Fitting a nanobody to FtsQ

A tryptophan stands out on one helix of FtsQ, a cell division protein from Salmonella enterica. It lies at one end of a binding site that runs across a partly hydrophobic helical surface to a beta strand. The binder is a 126-residue nanobody, and each candidate is made by editing the best design so far. All structures here are computed, not measured, and so is every verdict on whether an edit strengthens binding, weakens it or leaves it alone.

Target sequence: MLYGPEGSASEVLQGYREMGQVLAKDKFTLKEAAMTARRSWQLTLNNGIKLNLGRGDTMKRLARFVELYPVLQQQAANRWQTD

Starting nanobody: QVQLVESGGGLVQAGGSLRLSCAVSGRTSGILVVGWFRQAPGKEREFVATITWLGGKTLYADSVKGRFTISRDTAKNMVFLQMNSLKIEDTALYYCAVRRPEGVNYNDIYDETIYWGQGTQVTVSS

Backbone model:
């Protein structure tokens, strides 16, 4: 599902495609992408996580999330082993 | 907000096999890891196995390596533990557990909560 202000369909679609490529590196897929009139982005991922990327530097923030998330999963698993 | 229901426990002879299942429902978004723990009478609860929800990377307690296999089905929100070559010392109450952030946005991913099931009994006889 793609959401955006009136007249923004191609901009939202382009953002969806670019963000989808970044997310696919770690097997994320987009369920929803929404852009507001102020060009603030919100994404919903296949695991239900909602990302509030804001406006400006949205691709940098998304790349940061993609880099960090697998580390958080591994750290959570490791903490259970040493419980 | 997350409910976990274990099943598949029972009485089994040493050397036998069982498959445990865990159904995860409620707020299942943003699950980081799922796992199995066990507690024998008079002992502290101990880690058995965990798997990352995305990517499927596994860790096992040394006592079960090579005998137990954890898996999950992210589409059905199910977690499984295949237990082979069961030993008497595997007798315990087995718990499913989930670790997920309290919220589901980027800022909340660090603030984890652990949800536990009620357990399913596994009894291994000689």
């Amino acid at each position: 599902m793609l959401y955006g202000p009136e007249g923004s369909a191609s901009e939202v679609l382009q953002g969806y495609r670019e963000m989808g490529q970044v997310l696919a590196k770690d097997k994320f897929t987009l369920k929803e992408a929404a852009m507001t009139a102020r060009r603030s982005w919100q994404l919903t991922l296949n695991n239900g996580i909602k990302l509030n990327l804001g406006r400006g530097d949205t691709m940098k923030r998304l790349a940061r999330f993609v880099e960090l998330y697998p580390v958080l999963q591994q750290q959570a698993a490791n903490r259970w082993q040493t419980d | 907000q997350v409910q976990l229901v274990e099943s598949g426990g029972g009485l089994v002879q040493a050397g036998g096999s069982l498959r445990l299942s865990c159904a995860v429902s409620g707020r299942t978004s943003g699950i980081l890891v799922v796992g199995w723990f066990r507690q024998a009478p008079g002992k502290e609860r101990e880690f058995v196995a965990t798997i990352t929800w995305l990517g499927g990377k596994t860790l096992y307690a040394d006592s079960v390596k090579g005998r137990f296999t954890i898996s999950r089905d992210t589409a059905k929100n199910m977690v499984f533990l295949q237990m082979n070559s069961l030993k008497i010392e595997d007798t315990a109450l087995y718990y499913c557990a989930v670790r997920r952030p309290e919220g589901v946005n980027y800022n909340d991913i660090y603030d984890e909560t652990i949800y536990w099931g009620q357990g399913t009994q596994v009894t291994v006889s000689s």

Numbering is sequential along each chain and follows no antibody scheme. The tryptophan is FtsQ's Trp80, and in the starting model the nanobody surrounds it with Val33, Phe37, Phe47, Thr50, Ala97 and Arg99. The binder's CDR2 loop meets the target's Gln73, while its long CDR3 reaches the strand at the target's Lys50.

As a result of the first edit, A97P, predicted affinity increases. Ala97, at the base of CDR3, rests against FtsQ's Trp80, and proline keeps that contact with a slightly larger, more rigid side chain. Nearby, the binder's Thr50 gains a hydrogen bond to Trp80 and its Arg99 settles against the target's Arg79, although the binder's Val33 and Leu59 give up some helix contacts. A snugger seat for the tryptophan may explain the gain. The edit is carried forward.

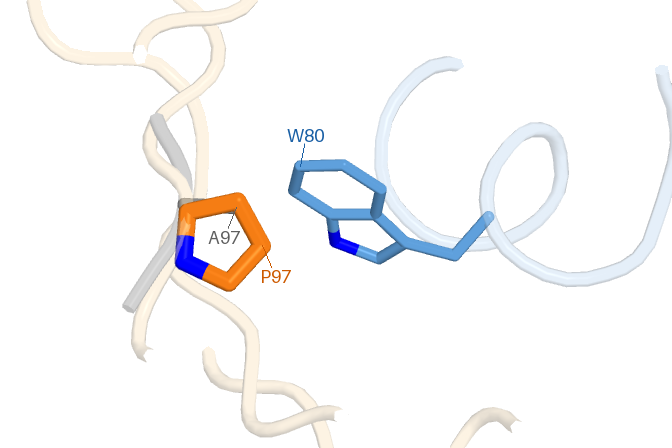
A97P beside FtsQ's Trp80, with the old side chain in gray, the new one in orange and the target in blue. In every panel, a dashed line is a polar contact in that particular model; a bond that most other predictions lack is treated as absent in the text.

With N105Y, predicted affinity stays about level with the best design so far. In CDR3, Asn105 hydrogen bonds to FtsQ's Asn52. The tyrosine instead pairs its backbone with the target's Lys50 and Asn52 and leans on Leu51 and Phe65, while the binder's Asp108 gains a salt bridge to the target's Arg64. The contacts do not explain why this brings no benefit. Asn105 stays.

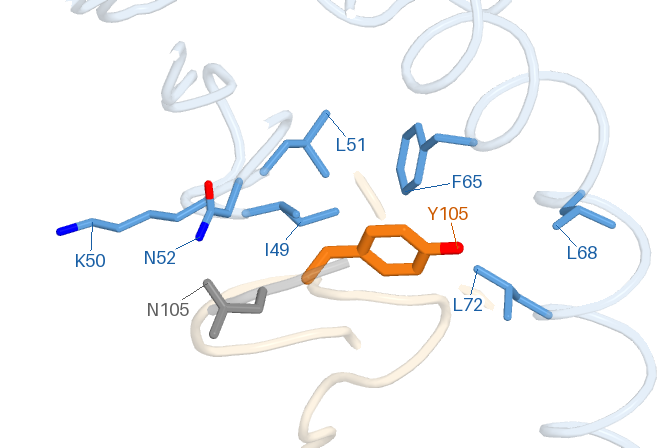
N105Y with FtsQ's strand from Ile49 to Asn52, plus Phe65, Leu68 and Leu72.

The computed verdict on S29F/K57N/V104I is detrimental. In CDR1, Phe29 lies against FtsQ's Gly48, as serine did. In CDR2, Asn57 grazes the target's Gln74, where lysine had no lasting contact. In CDR3, position 104 shifts its packing from the target's Lys50 to Ile49, and neighboring Asn105 loses its hydrogen bond to FtsQ. No single edit can be blamed, and the set is dropped.

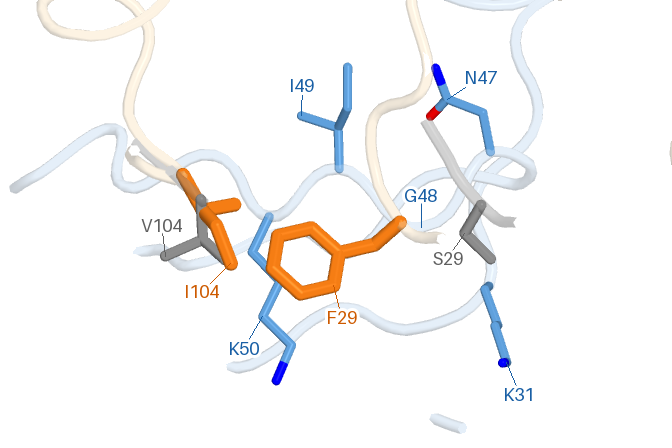
V104I and S29F with FtsQ's Lys31 and the stretch from Asn47 to Lys50.

Should the binder carry V33W, its affinity is expected to fall sharply. Val33 of CDR1 nestles against FtsQ's Ala76, Ala77 and Trp80, and with tryptophan there, the complex can no longer be modelled reliably. The likely reason is crowding, since a space that suits valine offers little room for an indole ring. Val33 stays.

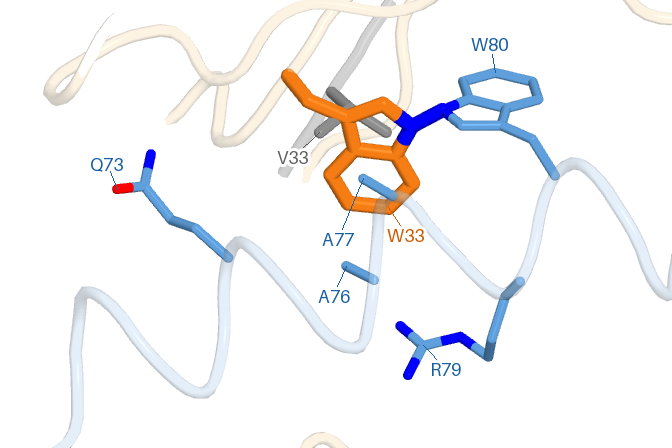
V33W with FtsQ's Gln73, Ala76, Ala77, Arg79 and Trp80.

I'd call G35N/L54I/P97L a heavy loser for predicted binding. Beforehand, the binder's Gly35 in CDR1 just brushes FtsQ's Trp80, its Pro97 presses on that ring, and its Leu54 in CDR2 meets the target's Phe28, Tyr69 and Gln73. Afterward there is no trustworthy arrangement to inspect. Larger side chains at 35 and 97 could squeeze the tryptophan out, but this candidate cannot separate the edits. None is kept.

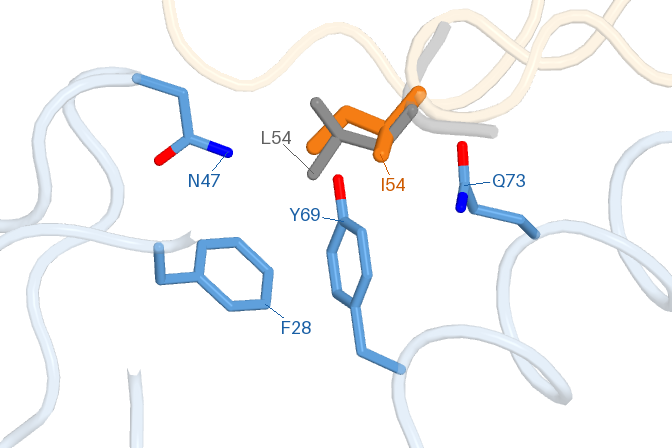
L54I with FtsQ's Phe28, Asn47, Tyr69 and Gln73.

The I114V variant shows essentially unchanged binding in the prediction. Late in CDR3, both isoleucine and the shorter valine touch FtsQ's Trp80, so the extra carbon seems dispensable. Elsewhere, the binder's Tyr106 gains contacts with the target strand as its Asn105 loses a hydrogen bond there. Ile114 remains.

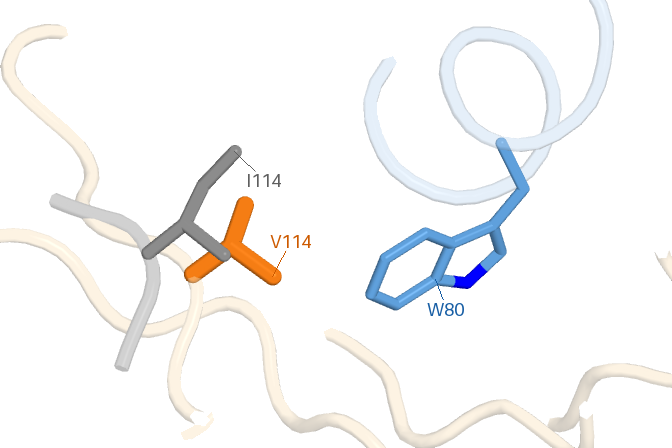
I114V next to FtsQ's Trp80.

After G30S, predicted affinity holds. Gly30 in CDR1 makes a backbone hydrogen bond with FtsQ's Asn47, whereas serine rests on the target's Ile49, and the binder's Val104 picks up the target's Phe65. It looks like an even trade, and the glycine is retained.

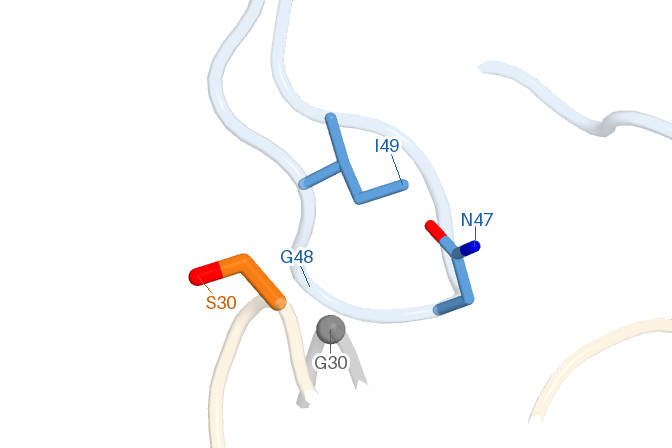
G30S with FtsQ's Asn47, Gly48 and Ile49.

For P101V/E102S/G103T, predicted affinity is greatly improved over the best design so far. None of the original CDR3 residues holds a steady contact with FtsQ. Now Val101 lies on the target's Ile49, Ser102 pairs backbone to backbone with its Lys50, and Thr103 leans on that same lysine. Further along, the binder's Val104 reaches the target's Phe65, and its Tyr106 reaches Leu53 and Gly54.

Valine and threonine favor an extended backbone, while proline and glycine tend to disrupt strands, so the loop plausibly lines up better along FtsQ's strand. The credit belongs to the group, and all three edits are carried forward.

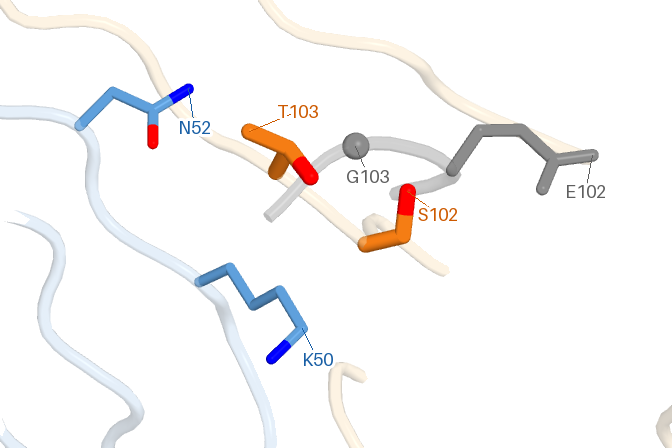
E102S and G103T by FtsQ's Lys50 and Asn52, with the old binder laid onto the new pose.

V104I, now tried alone, is computed to be beneficial. The binder's Val104 already pairs its backbone with FtsQ's Lys50 and Asn52 and tucks its side chain among Ile49, Leu51 and Phe65. Isoleucine keeps all of this and also reaches the target's Tyr69, probably filling the hydrophobic hollow more completely. The same edit was part of an earlier losing set, but with other edits alongside it and a different CDR3 around it. This time it is kept.

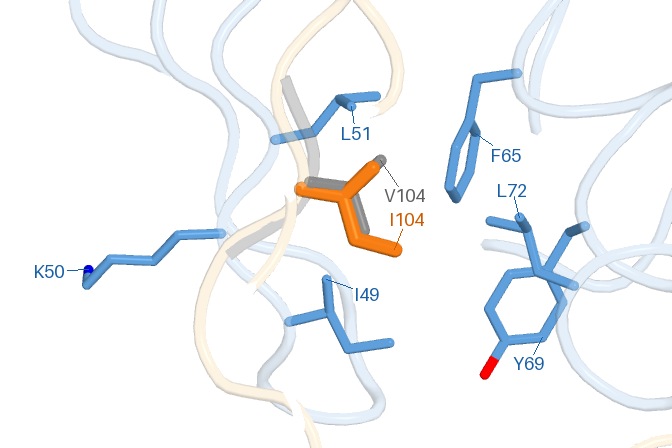
V104I among FtsQ's Ile49, Lys50, Leu51, Phe65, Tyr69 and Leu72.

If the binder carries L54S, its affinity is expected to hold steady. This CDR2 position gives up leucine's packing against FtsQ's Phe28 and Tyr69, keeps its backbone hydrogen bond to Gln73, and adds a side-chain bond to that glutamine. The polar gain may offset the hydrophobic loss. Leu54 stays.

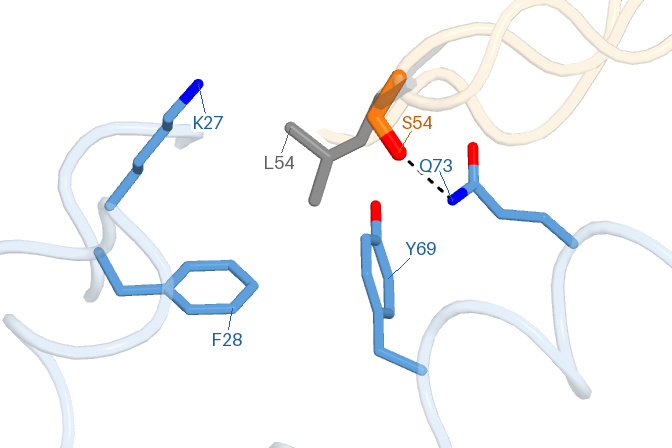
L54S with FtsQ's Lys27, Phe28, Tyr69 and Gln73.

I'd call K57N neutral for predicted binding. The binder's Lys57 has no stable partner on FtsQ, and asparagine only skims the target's Gln74. So close to the rim of the interface, the charge appears to matter little. The edit is not adopted.

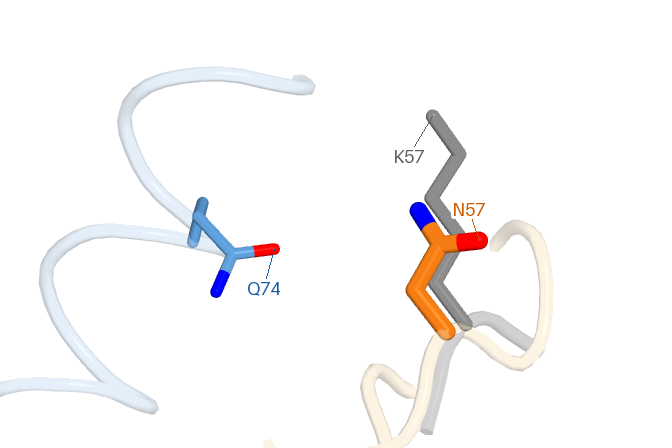
K57N near FtsQ's Gln74.

The Y110Q variant shows poorer predicted binding. Tyr110 in CDR3 lies against FtsQ's Leu72 and hydrogen bonds to its Arg79, while glutamine keeps no steady hold on the target. Contacts shift along the loop too, with the binder's Thr103 leaving the target's Lys50 and its Ile104 leaving Phe65, despite some gains elsewhere. Glutamine can form hydrogen bonds, but it presumably lacks the reach and broad ring this spot calls for. Tyr110 is retained.

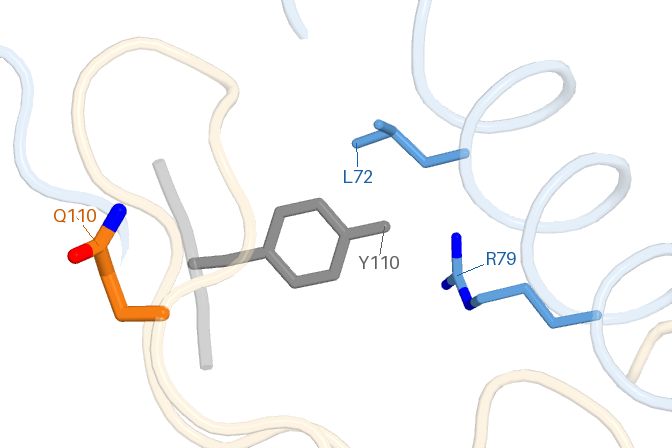
Y110Q with FtsQ's Leu72 and Arg79.

Following I114L, modelled affinity holds. Leucine rests on FtsQ's Trp80 just as isoleucine does. Together with the earlier valine result, this suggests that the exact shape of the aliphatic side chain matters little here. The design keeps Ile114.

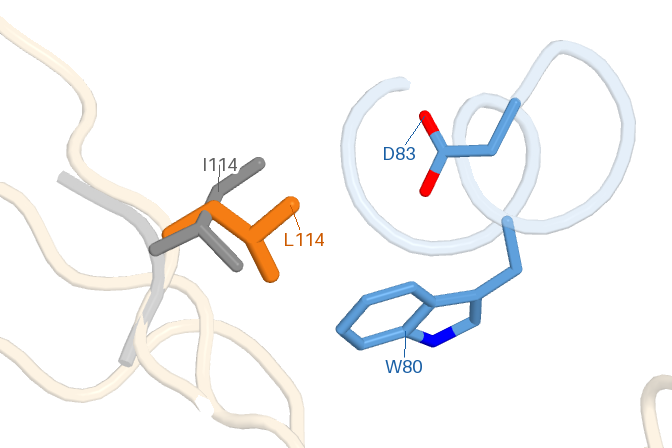
I114L with FtsQ's Trp80 and Asp83.

With L54I alone, the predicted affinity of the best design so far is retained. Isoleucine loses touch with FtsQ's Phe28 but preserves the Tyr69 contact and the backbone bond to Gln73. That points toward G35N, P97L or both as the trouble in the earlier triple edit, although CDR3 has changed since then. Leu54 remains.

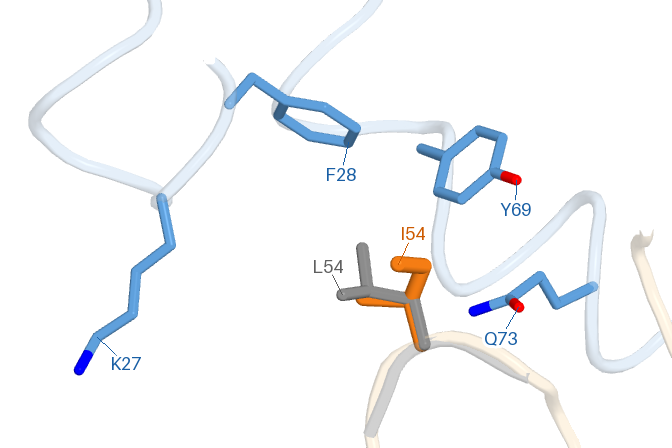
L54I with FtsQ's Lys27, Phe28, Tyr69 and Gln73.

The computed verdict on R99Q is strongly detrimental. Arg99 in CDR3 sits close to FtsQ's Arg79, a pairing of like charges that looks unfavorable. Yet its long side chain lies against the target's Ala76, Arg79 and Trp80, and glutamine keeps only the tryptophan. The binder's Thr50, Tyr106 and Tyr110 also lose their hydrogen bonds to the target's Trp80, Arg64 and Arg79, respectively. Arginine's packing, and the support it seems to give other contacts, apparently outweigh any repulsion. Arg99 stays.

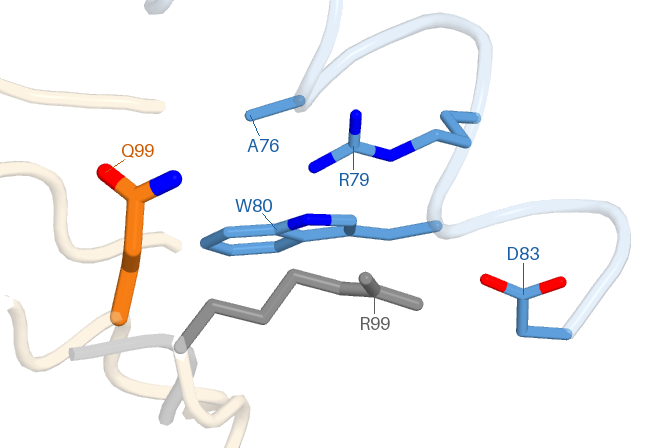
R99Q with FtsQ's Ala76, Arg79, Trp80 and Asp83.

Should the binder carry L32S/P97S/Y106V, its affinity is predicted to drop steeply. Its Leu32 in CDR1 ordinarily covers FtsQ's Tyr69 and Ala76, and its Pro97 meets Trp80. Its Tyr106 spreads over the target's Leu53, Gly54 and Arg61, with backbone hydrogen bonds to Asn52 and Arg64. The edited nanobody finds no convincing position on the target. Removing nonpolar surface from several patches at once is a plausible cause, though each edit's share is unknown. The set is discarded.

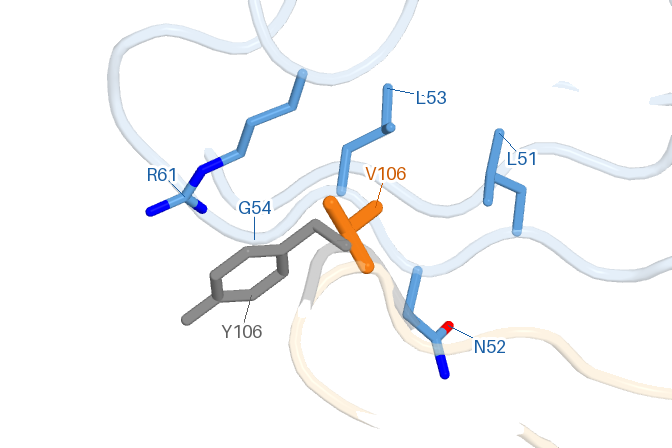
Y106V with FtsQ's strand from Leu51 to Gly54, plus Arg61.

The best design overall carries A97P/P101V/E102S/G103T/V104I, all in CDR3. It is predicted to bind far better than the starting nanobody, and its interface is modelled with confidence.

Final nanobody: QVQLVESGGGLVQAGGSLRLSCAVSGRTSGILVVGWFRQAPGKEREFVATITWLGGKTLYADSVKGRFTISRDTAKNMVFLQMNSLKIEDTALYYCPVRRVSTINYNDIYDETIYWGQGTQVTVSS

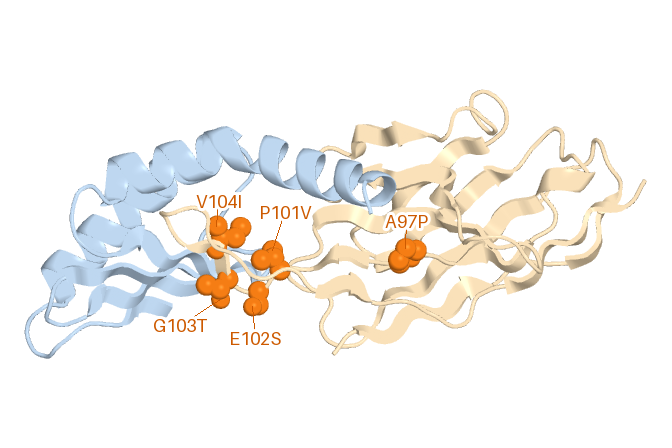
The whole final complex, with FtsQ in pale blue, the nanobody in pale orange and the side chains that differ from the start as orange spheres.

The predictions favor a binder that cups FtsQ's Trp80 closely, using Val33, Phe37, Phe47, Thr50, Pro97, Arg99 and an aliphatic residue at 114. Proline is preferred to alanine at 97, and arginine to glutamine at 99 despite the nearby positive charge. They also favor a CDR3 that runs along the target strand, with valine, serine and threonine at 101 to 103 as a group and Ile104 reaching into the hydrophobic hollow between strand and helix. The binder's Tyr106 covers the end of that strand and its Tyr110 spans the target's Leu72 and Arg79. Its Asp108 and Glu112, never edited, form salt bridges with FtsQ's Arg64 and Arg79.

Binder positions 30, 54, 57 and 105 tolerate the single edits tried. What the predictions disfavor is a bulky ring at 33, glutamine in place of Arg99 or Tyr110, and combined edits that crowd the tryptophan's pocket or strip packing from several patches at once.